# Fitting a minibinder to the edge of a β-sheet

The surface to be covered belongs to a bacterial zinc- or iron-chelating domain-containing protein. It offers an exposed β-strand edge, a loop rich in proline and other nonpolar residues, and a charged patch. A 68-residue minibinder pairs its first strand with that edge, sets two helices against the loop, and faces the charged patch with its second and third strands.

Target sequence: MEGYRETDMCVRCGGKCCQLQPGHCLPSEFGSEEAVMDALNSGRYGVILLLDSDIRARVLRPHYKKRDQRVGCIFHQANGCELPWEDRPYGCRMLRPRERDGEHCKPEGISISEAARMWERSGYLPPMPYLGFE

Starting binder sequence: MHLTIIVKVPDEKKAEKALEILKKYVKEGLLKQFGLVDVYIYYKNKNGKTVEIAMFPNAGTIKIKVKN

Nothing here is measured; all structures and binding effects are computational predictions. Each step mutates the baseline, meaning the best design so far, and is judged against it.

## The second helix and the proline-rich loop

Problem: Gln33, in the binder's second helix, hydrogen-bonds to the backbone of target Pro127. Does Gln33Glu favour binding or disfavour it?

Solution: Disfavours it, by prediction, and no reliable bound arrangement emerges. Glutamate keeps the shape but adds a negative charge, which probably sits poorly beside prolines and backbone carbonyls.

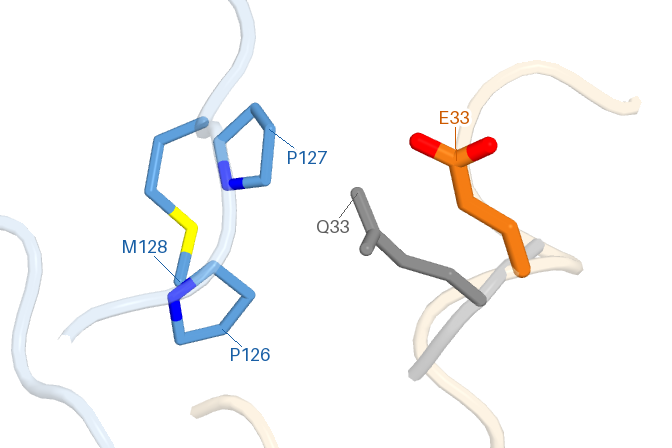
Gln33Glu, with the old side chain in gray, the new one in orange, and target Pro126, Pro127 and Met128 in blue. These views use one predicted model apiece and draw its polar contacts as dashes; some don't hold up in repeat predictions, and the text doesn't count them.

Problem: Next door, binder Phe34 rests against target Pro126. Would Phe34Leu be a gain or a loss for binding?

Solution: A large predicted loss, with the binder's placement left uncertain. Leucine is still hydrophobic, so the site may need the reach and flat face of a large ring.

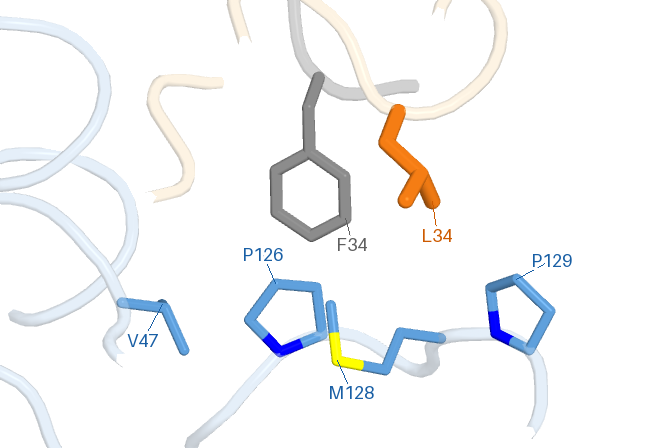
Phe34Leu beside target Val47, Pro126, Met128 and Pro129.

Problem: Phe34Tyr adds a hydroxyl to that same ring on target Pro126. Assuming this variant were built, would it beat the baseline?

Solution: Yes, the prediction says, and Tyr34 is carried forward. It contacts target Val47, Pro126 and Met128, and hydrogen-bonds to Arg58 and the Pro126 backbone. Binder Leu31 also picks up target Pro129. The hydroxyl seems to add polar anchoring without sacrificing the ring's packing.

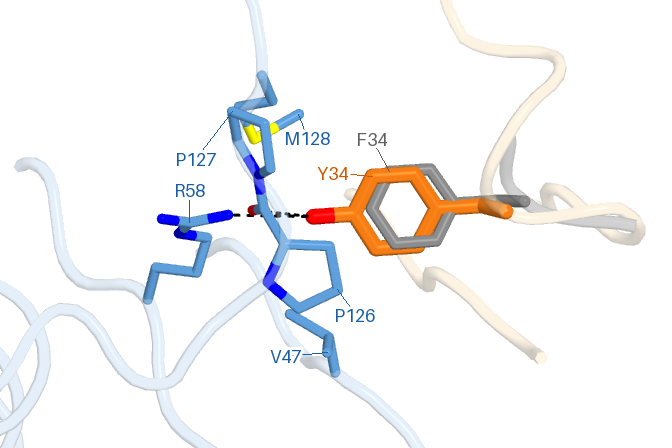
Phe34Tyr among target Val47, Arg58, Pro126 and Met128.

## The paired strand and the second helix

Problem: Ile5, on the binder's first strand, lies against target Leu49. How would you describe the impact of Ile5Glu on binding?

Solution: Strongly negative, as computed, with no dependable model of the complex. Burying a carboxylate among nonpolar side chains probably strips away its water and offers nothing in return.

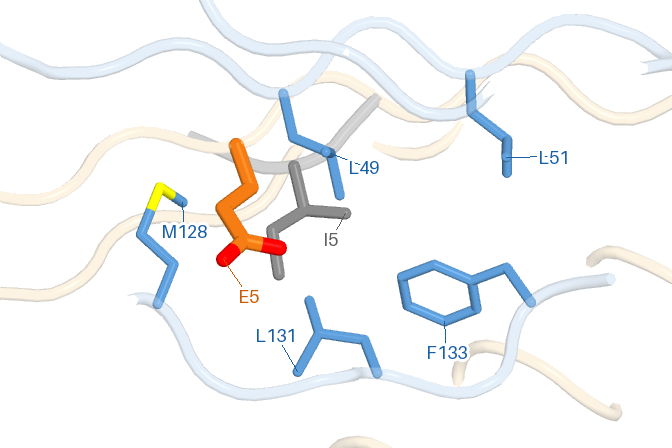
Ile5Glu near target Leu49, Leu51, Met128, Leu131 and Phe133.

Problem: Further along the strand, binder Val7 touches target Leu51 and Phe133. Might Val7Met make this a weaker binder?

Solution: Not weaker, just about equivalent in prediction, so Val7 stays. Methionine meets the same partners, and its extra length apparently finds nothing more to use.

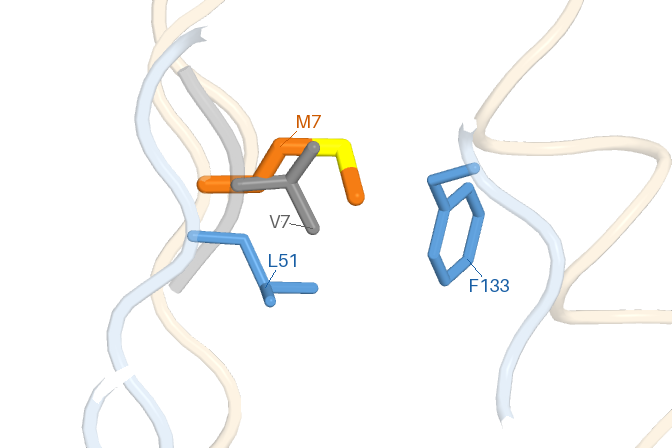
Val7Met next to target Leu51 and Phe133.

Problem: Binder Tyr34 nestles against target Val47, Pro126 and Met128 while bonding to Arg58 and the Pro126 backbone. Does Tyr34Arg favour binding or disfavour it?

Solution: It is predicted to disfavour it heavily, and the binder cannot be placed with confidence. Arginine can form hydrogen bonds, but it gives up the ring and would probably repel target Arg58.

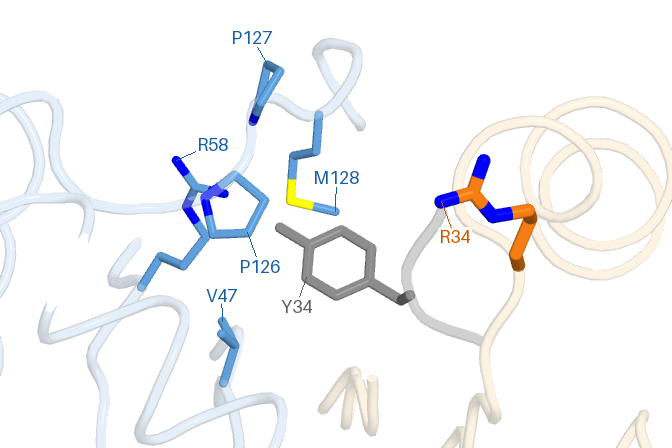
Tyr34Arg, laid onto the earlier design's pose, with target Val47, Arg58, Pro126 and Met128.

Problem: Binder Gln33 still has its hydrogen bond to the backbone of target Pro127. Would Gln33Ile be a gain or a loss?

Solution: A computed gain, and Ile33 joins Tyr34 in the baseline. Isoleucine trades the hydrogen bond for packing against Pro127. Water competes for hydrogen bonds, so covering a nonpolar proline ring may be worth more here.

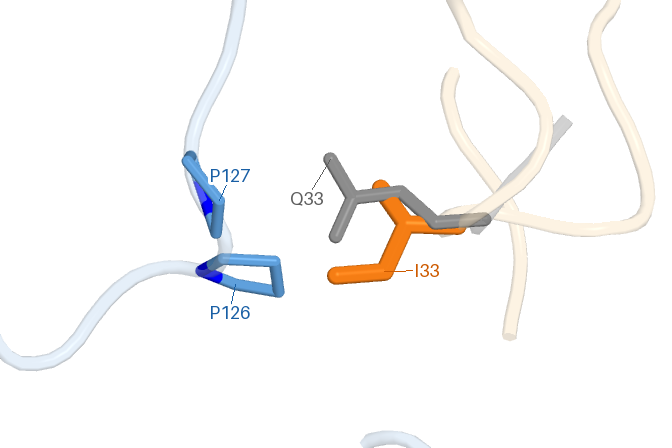
Gln33Ile alongside target Pro126 and Pro127.

Problem: Ile5Val trims a carbon from the binder side chain that meets target Leu49. If built, would this variant outdo the baseline?

Solution: Probably not; it is expected to fall short. Valine still reaches Leu49, so the contacts alone do not explain the drop. It may simply fill the space less completely.

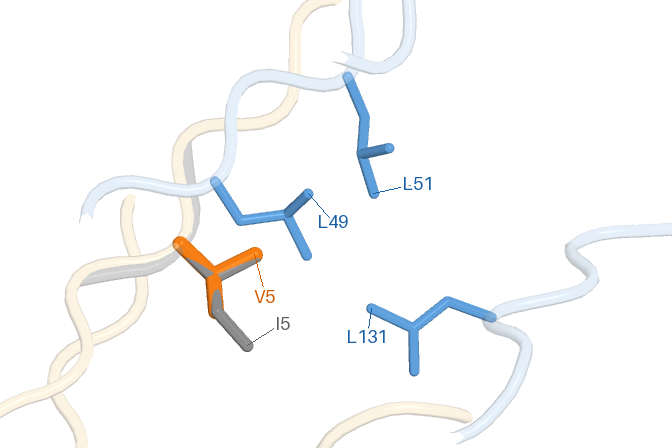
Ile5Val with target Leu49, Leu51 and Leu131.

## The charged patch and the loop

Problem: Phe56, on the binder's third strand, leans on target Asp68. How would you describe the impact of Phe56Tyr?

Solution: Positive, by prediction, and Tyr56 enters the baseline. Yet it only grazes target Arg67, Asp68 and Arg70. Elsewhere, binder Leu22, Leu30 and Leu31 gain contact with target Leu131, Pro129 and Met128, respectively, while binder Thr4, Ile6 and Tyr34 lose target Ile48, Arg70 and Met128. A hydroxyl may suit these polar surroundings, but the contacts give no clear cause.

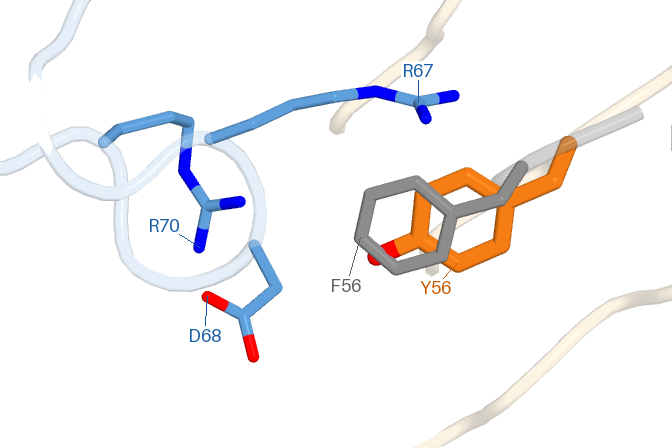
Phe56Tyr near target Arg67, Asp68 and Arg70.

Problem: Binder Tyr34 retains its hydrogen bonds and its contact with target Val47 and Pro126. Can you tell whether Tyr34His makes a weaker binder?

Solution: Yes, far weaker in prediction, with no trustworthy bound structure. Histidine is aromatic and polar, but probably too short to pack and reach target Arg58 as tyrosine does.

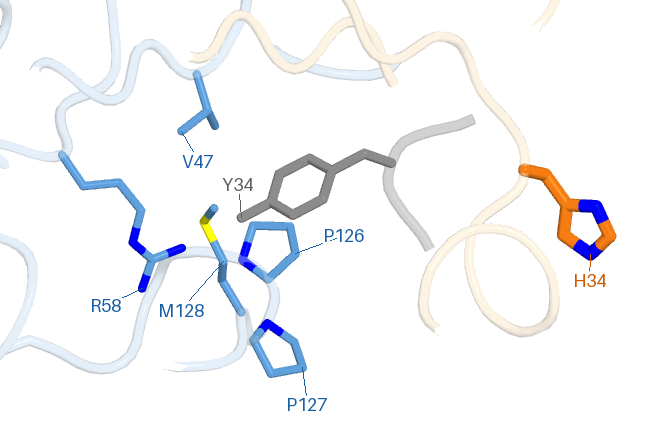
Tyr34His, overlaid on the earlier design's pose, with target Val47, Arg58, Pro126 and Met128.

Problem: Glu52, on the binder's third strand, forms a salt bridge with target Arg70. Does Glu52Leu favour binding or disfavour it?

Solution: Disfavours it sharply, as modelled, leaving the new contacts uncertain. Leucine cannot pair with arginine's charge, so losing the bridge is the likely cost.

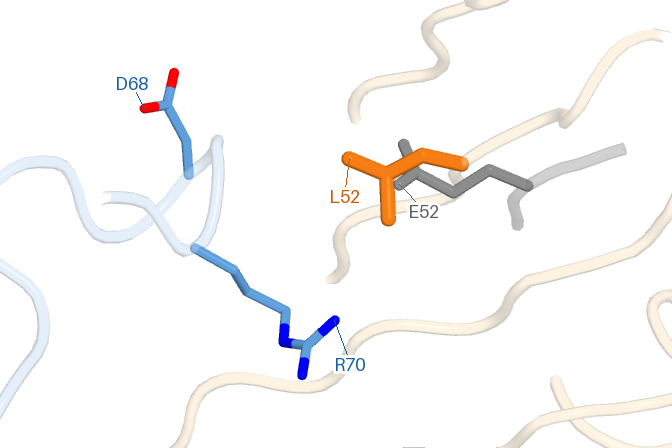
Glu52Leu beside target Asp68 and Arg70.

Problem: Leu30, in the binder's second helix, covers target Pro129. Would Leu30Asn be a gain or a loss?

Solution: A predicted loss. Asparagine only brushes Pro129; though similar in size to leucine, its polar amide is presumably a poorer match for the proline ring.

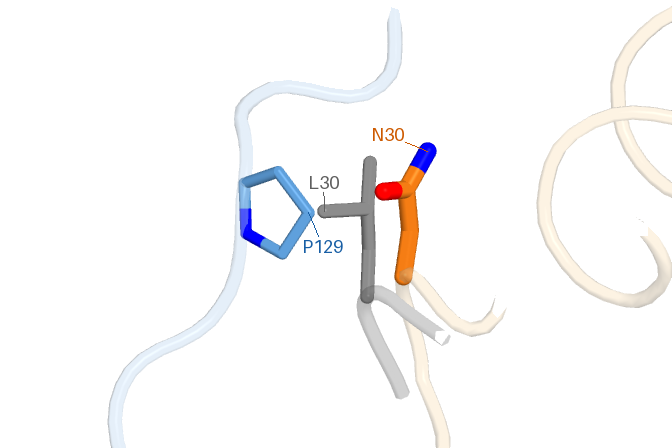
Leu30Asn next to target Pro129.

Problem: Binder Ile33 now lies against both Pro126 and Pro127 of the target. Supposing Ile33Glu were built, would it beat the baseline?

Solution: Probably not; its computed binding falls short. Glutamate keeps contact with Pro127 but loses Pro126. Together with Gln33Glu, this suggests that the position prefers nonpolar surface to negative charge.

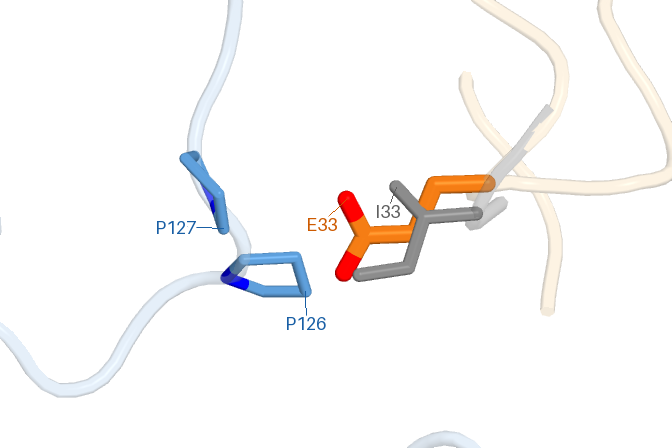
Ile33Glu beside target Pro126 and Pro127.

Problem: Tyr40, on the binder's second strand, both presses against and hydrogen-bonds to target Arg70. What impact would you expect from Tyr40Pro?

Solution: A severely negative one, by prediction, and no convincing complex results. Proline removes the aromatic ring and hydroxyl. Lacking a backbone amide hydrogen, it may also disrupt the binder's own sheet.

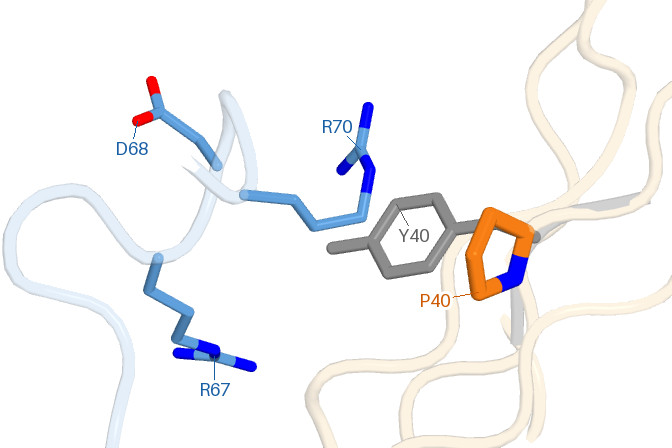
Tyr40Pro, placed on the earlier design's pose, with target Arg67, Asp68 and Arg70.

## The helices and the start of the paired strand

Problem: Ala18, in the binder's first helix, sits against target Phe133. Might Ala18Ser weaken binding?

Solution: Yes, it is modelled as weaker. Serine still meets Phe133, but binder Leu22 loses target Leu131, and binder Tyr25 and Leu30 lose target Pro129. A hydroxyl in this nonpolar contact may shift how the helices sit on the loop, even though binder Tyr34 regains target Met128.

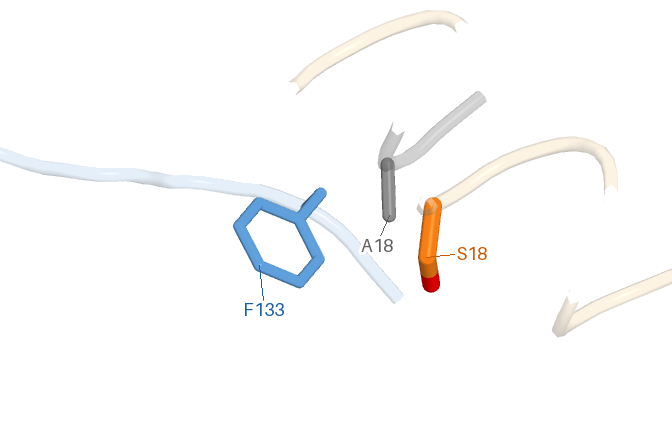
Ala18Ser next to target Phe133.

Problem: Binder His2 pairs its backbone with target Val47 and touches target His63 and Arg67. Does His2Asp favour binding or disfavour it?

Solution: It greatly disfavours predicted binding, and the bound geometry is unresolved. A nearby arginine does not guarantee a salt bridge: aspartate may be too short to reach it or to replace the ring's packing.

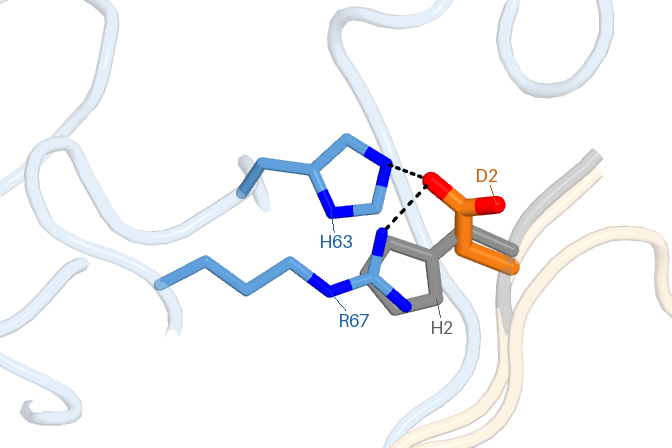
His2Asp near target His63 and Arg67.

Problem: Leu31, in the binder's second helix, contacts target Met128 and Pro129. Would Leu31Tyr be a gain or a loss?

Solution: A loss, as computed. Tyrosine makes no consistent contact with the target. Binder Leu30 gains target Met128, but binder Val7, Tyr25 and Ile33 lose target Phe133, Pro129 and Pro126, respectively. The larger ring probably fits poorly and unsettles the surrounding packing.

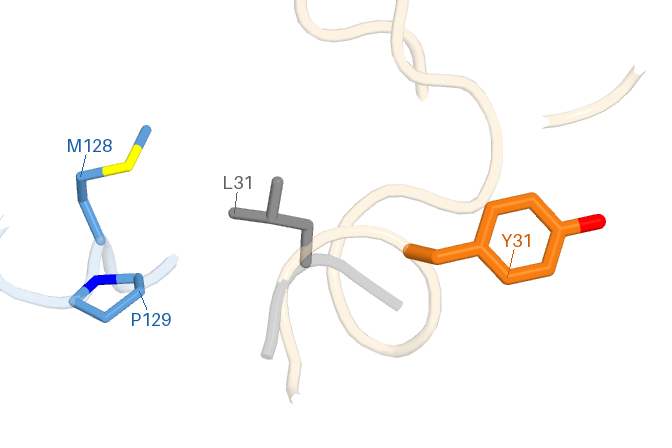
Leu31Tyr with target Met128 and Pro129.

## The whole interface

The best design is Gln33Ile/Phe34Tyr/Phe56Tyr. It is predicted to bind far better than the starting design, and its interface is modelled with confidence.

Final binder sequence: MHLTIIVKVPDEKKAEKALEILKKYVKEGLLKIYGLVDVYIYYKNKNGKTVEIAMYPNAGTIKIKVKN

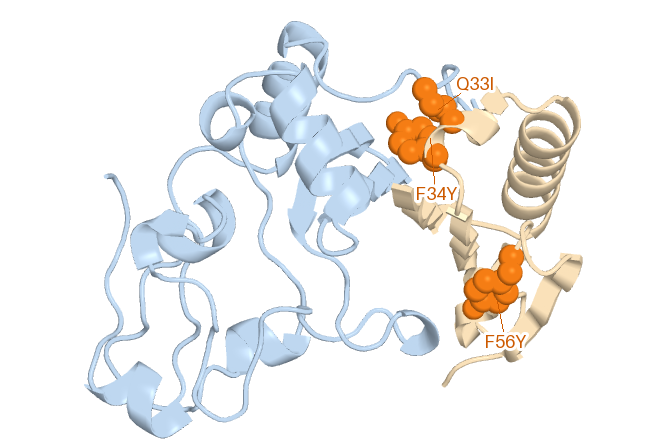
The final complex, with the target in pale blue, the binder in pale orange, and the Gln33Ile/Phe34Tyr/Phe56Tyr side chains as orange spheres.

What, then, does this target want? The predictions favour a binder strand, here residues 2 to 8, whose backbone pairs with target Val47, Leu49 and Leu51. Its side chains matter too. Histidine at position 2 fares much better than aspartate, and position 5 prefers isoleucine to the smaller valine or the charged glutamate. Position 7 accepts valine or methionine.

Along the target loop from Pro126 to Phe133, the predictions favour closely fitted nonpolar side chains: alanine at binder position 18, leucines at 30 and 31, and isoleucine at 33. Position 34 is especially demanding. Tyrosine does best of those tried, probably because it combines ring packing with hydrogen bonds to target Arg58 and the Pro126 backbone.

At the charged patch, the favoured design keeps binder Glu52 and Tyr40 engaged with target Arg70 and has tyrosine at position 56. Binder Asp38 and Tyr42 also pair with target Arg67 and Arg70, respectively, though no step tests them.

The predictions argue against acids or small polar groups at the nonpolar contacts, a bulky ring at binder position 31, proline at position 40, and a hydrophobic replacement for the glutamate that meets target Arg70.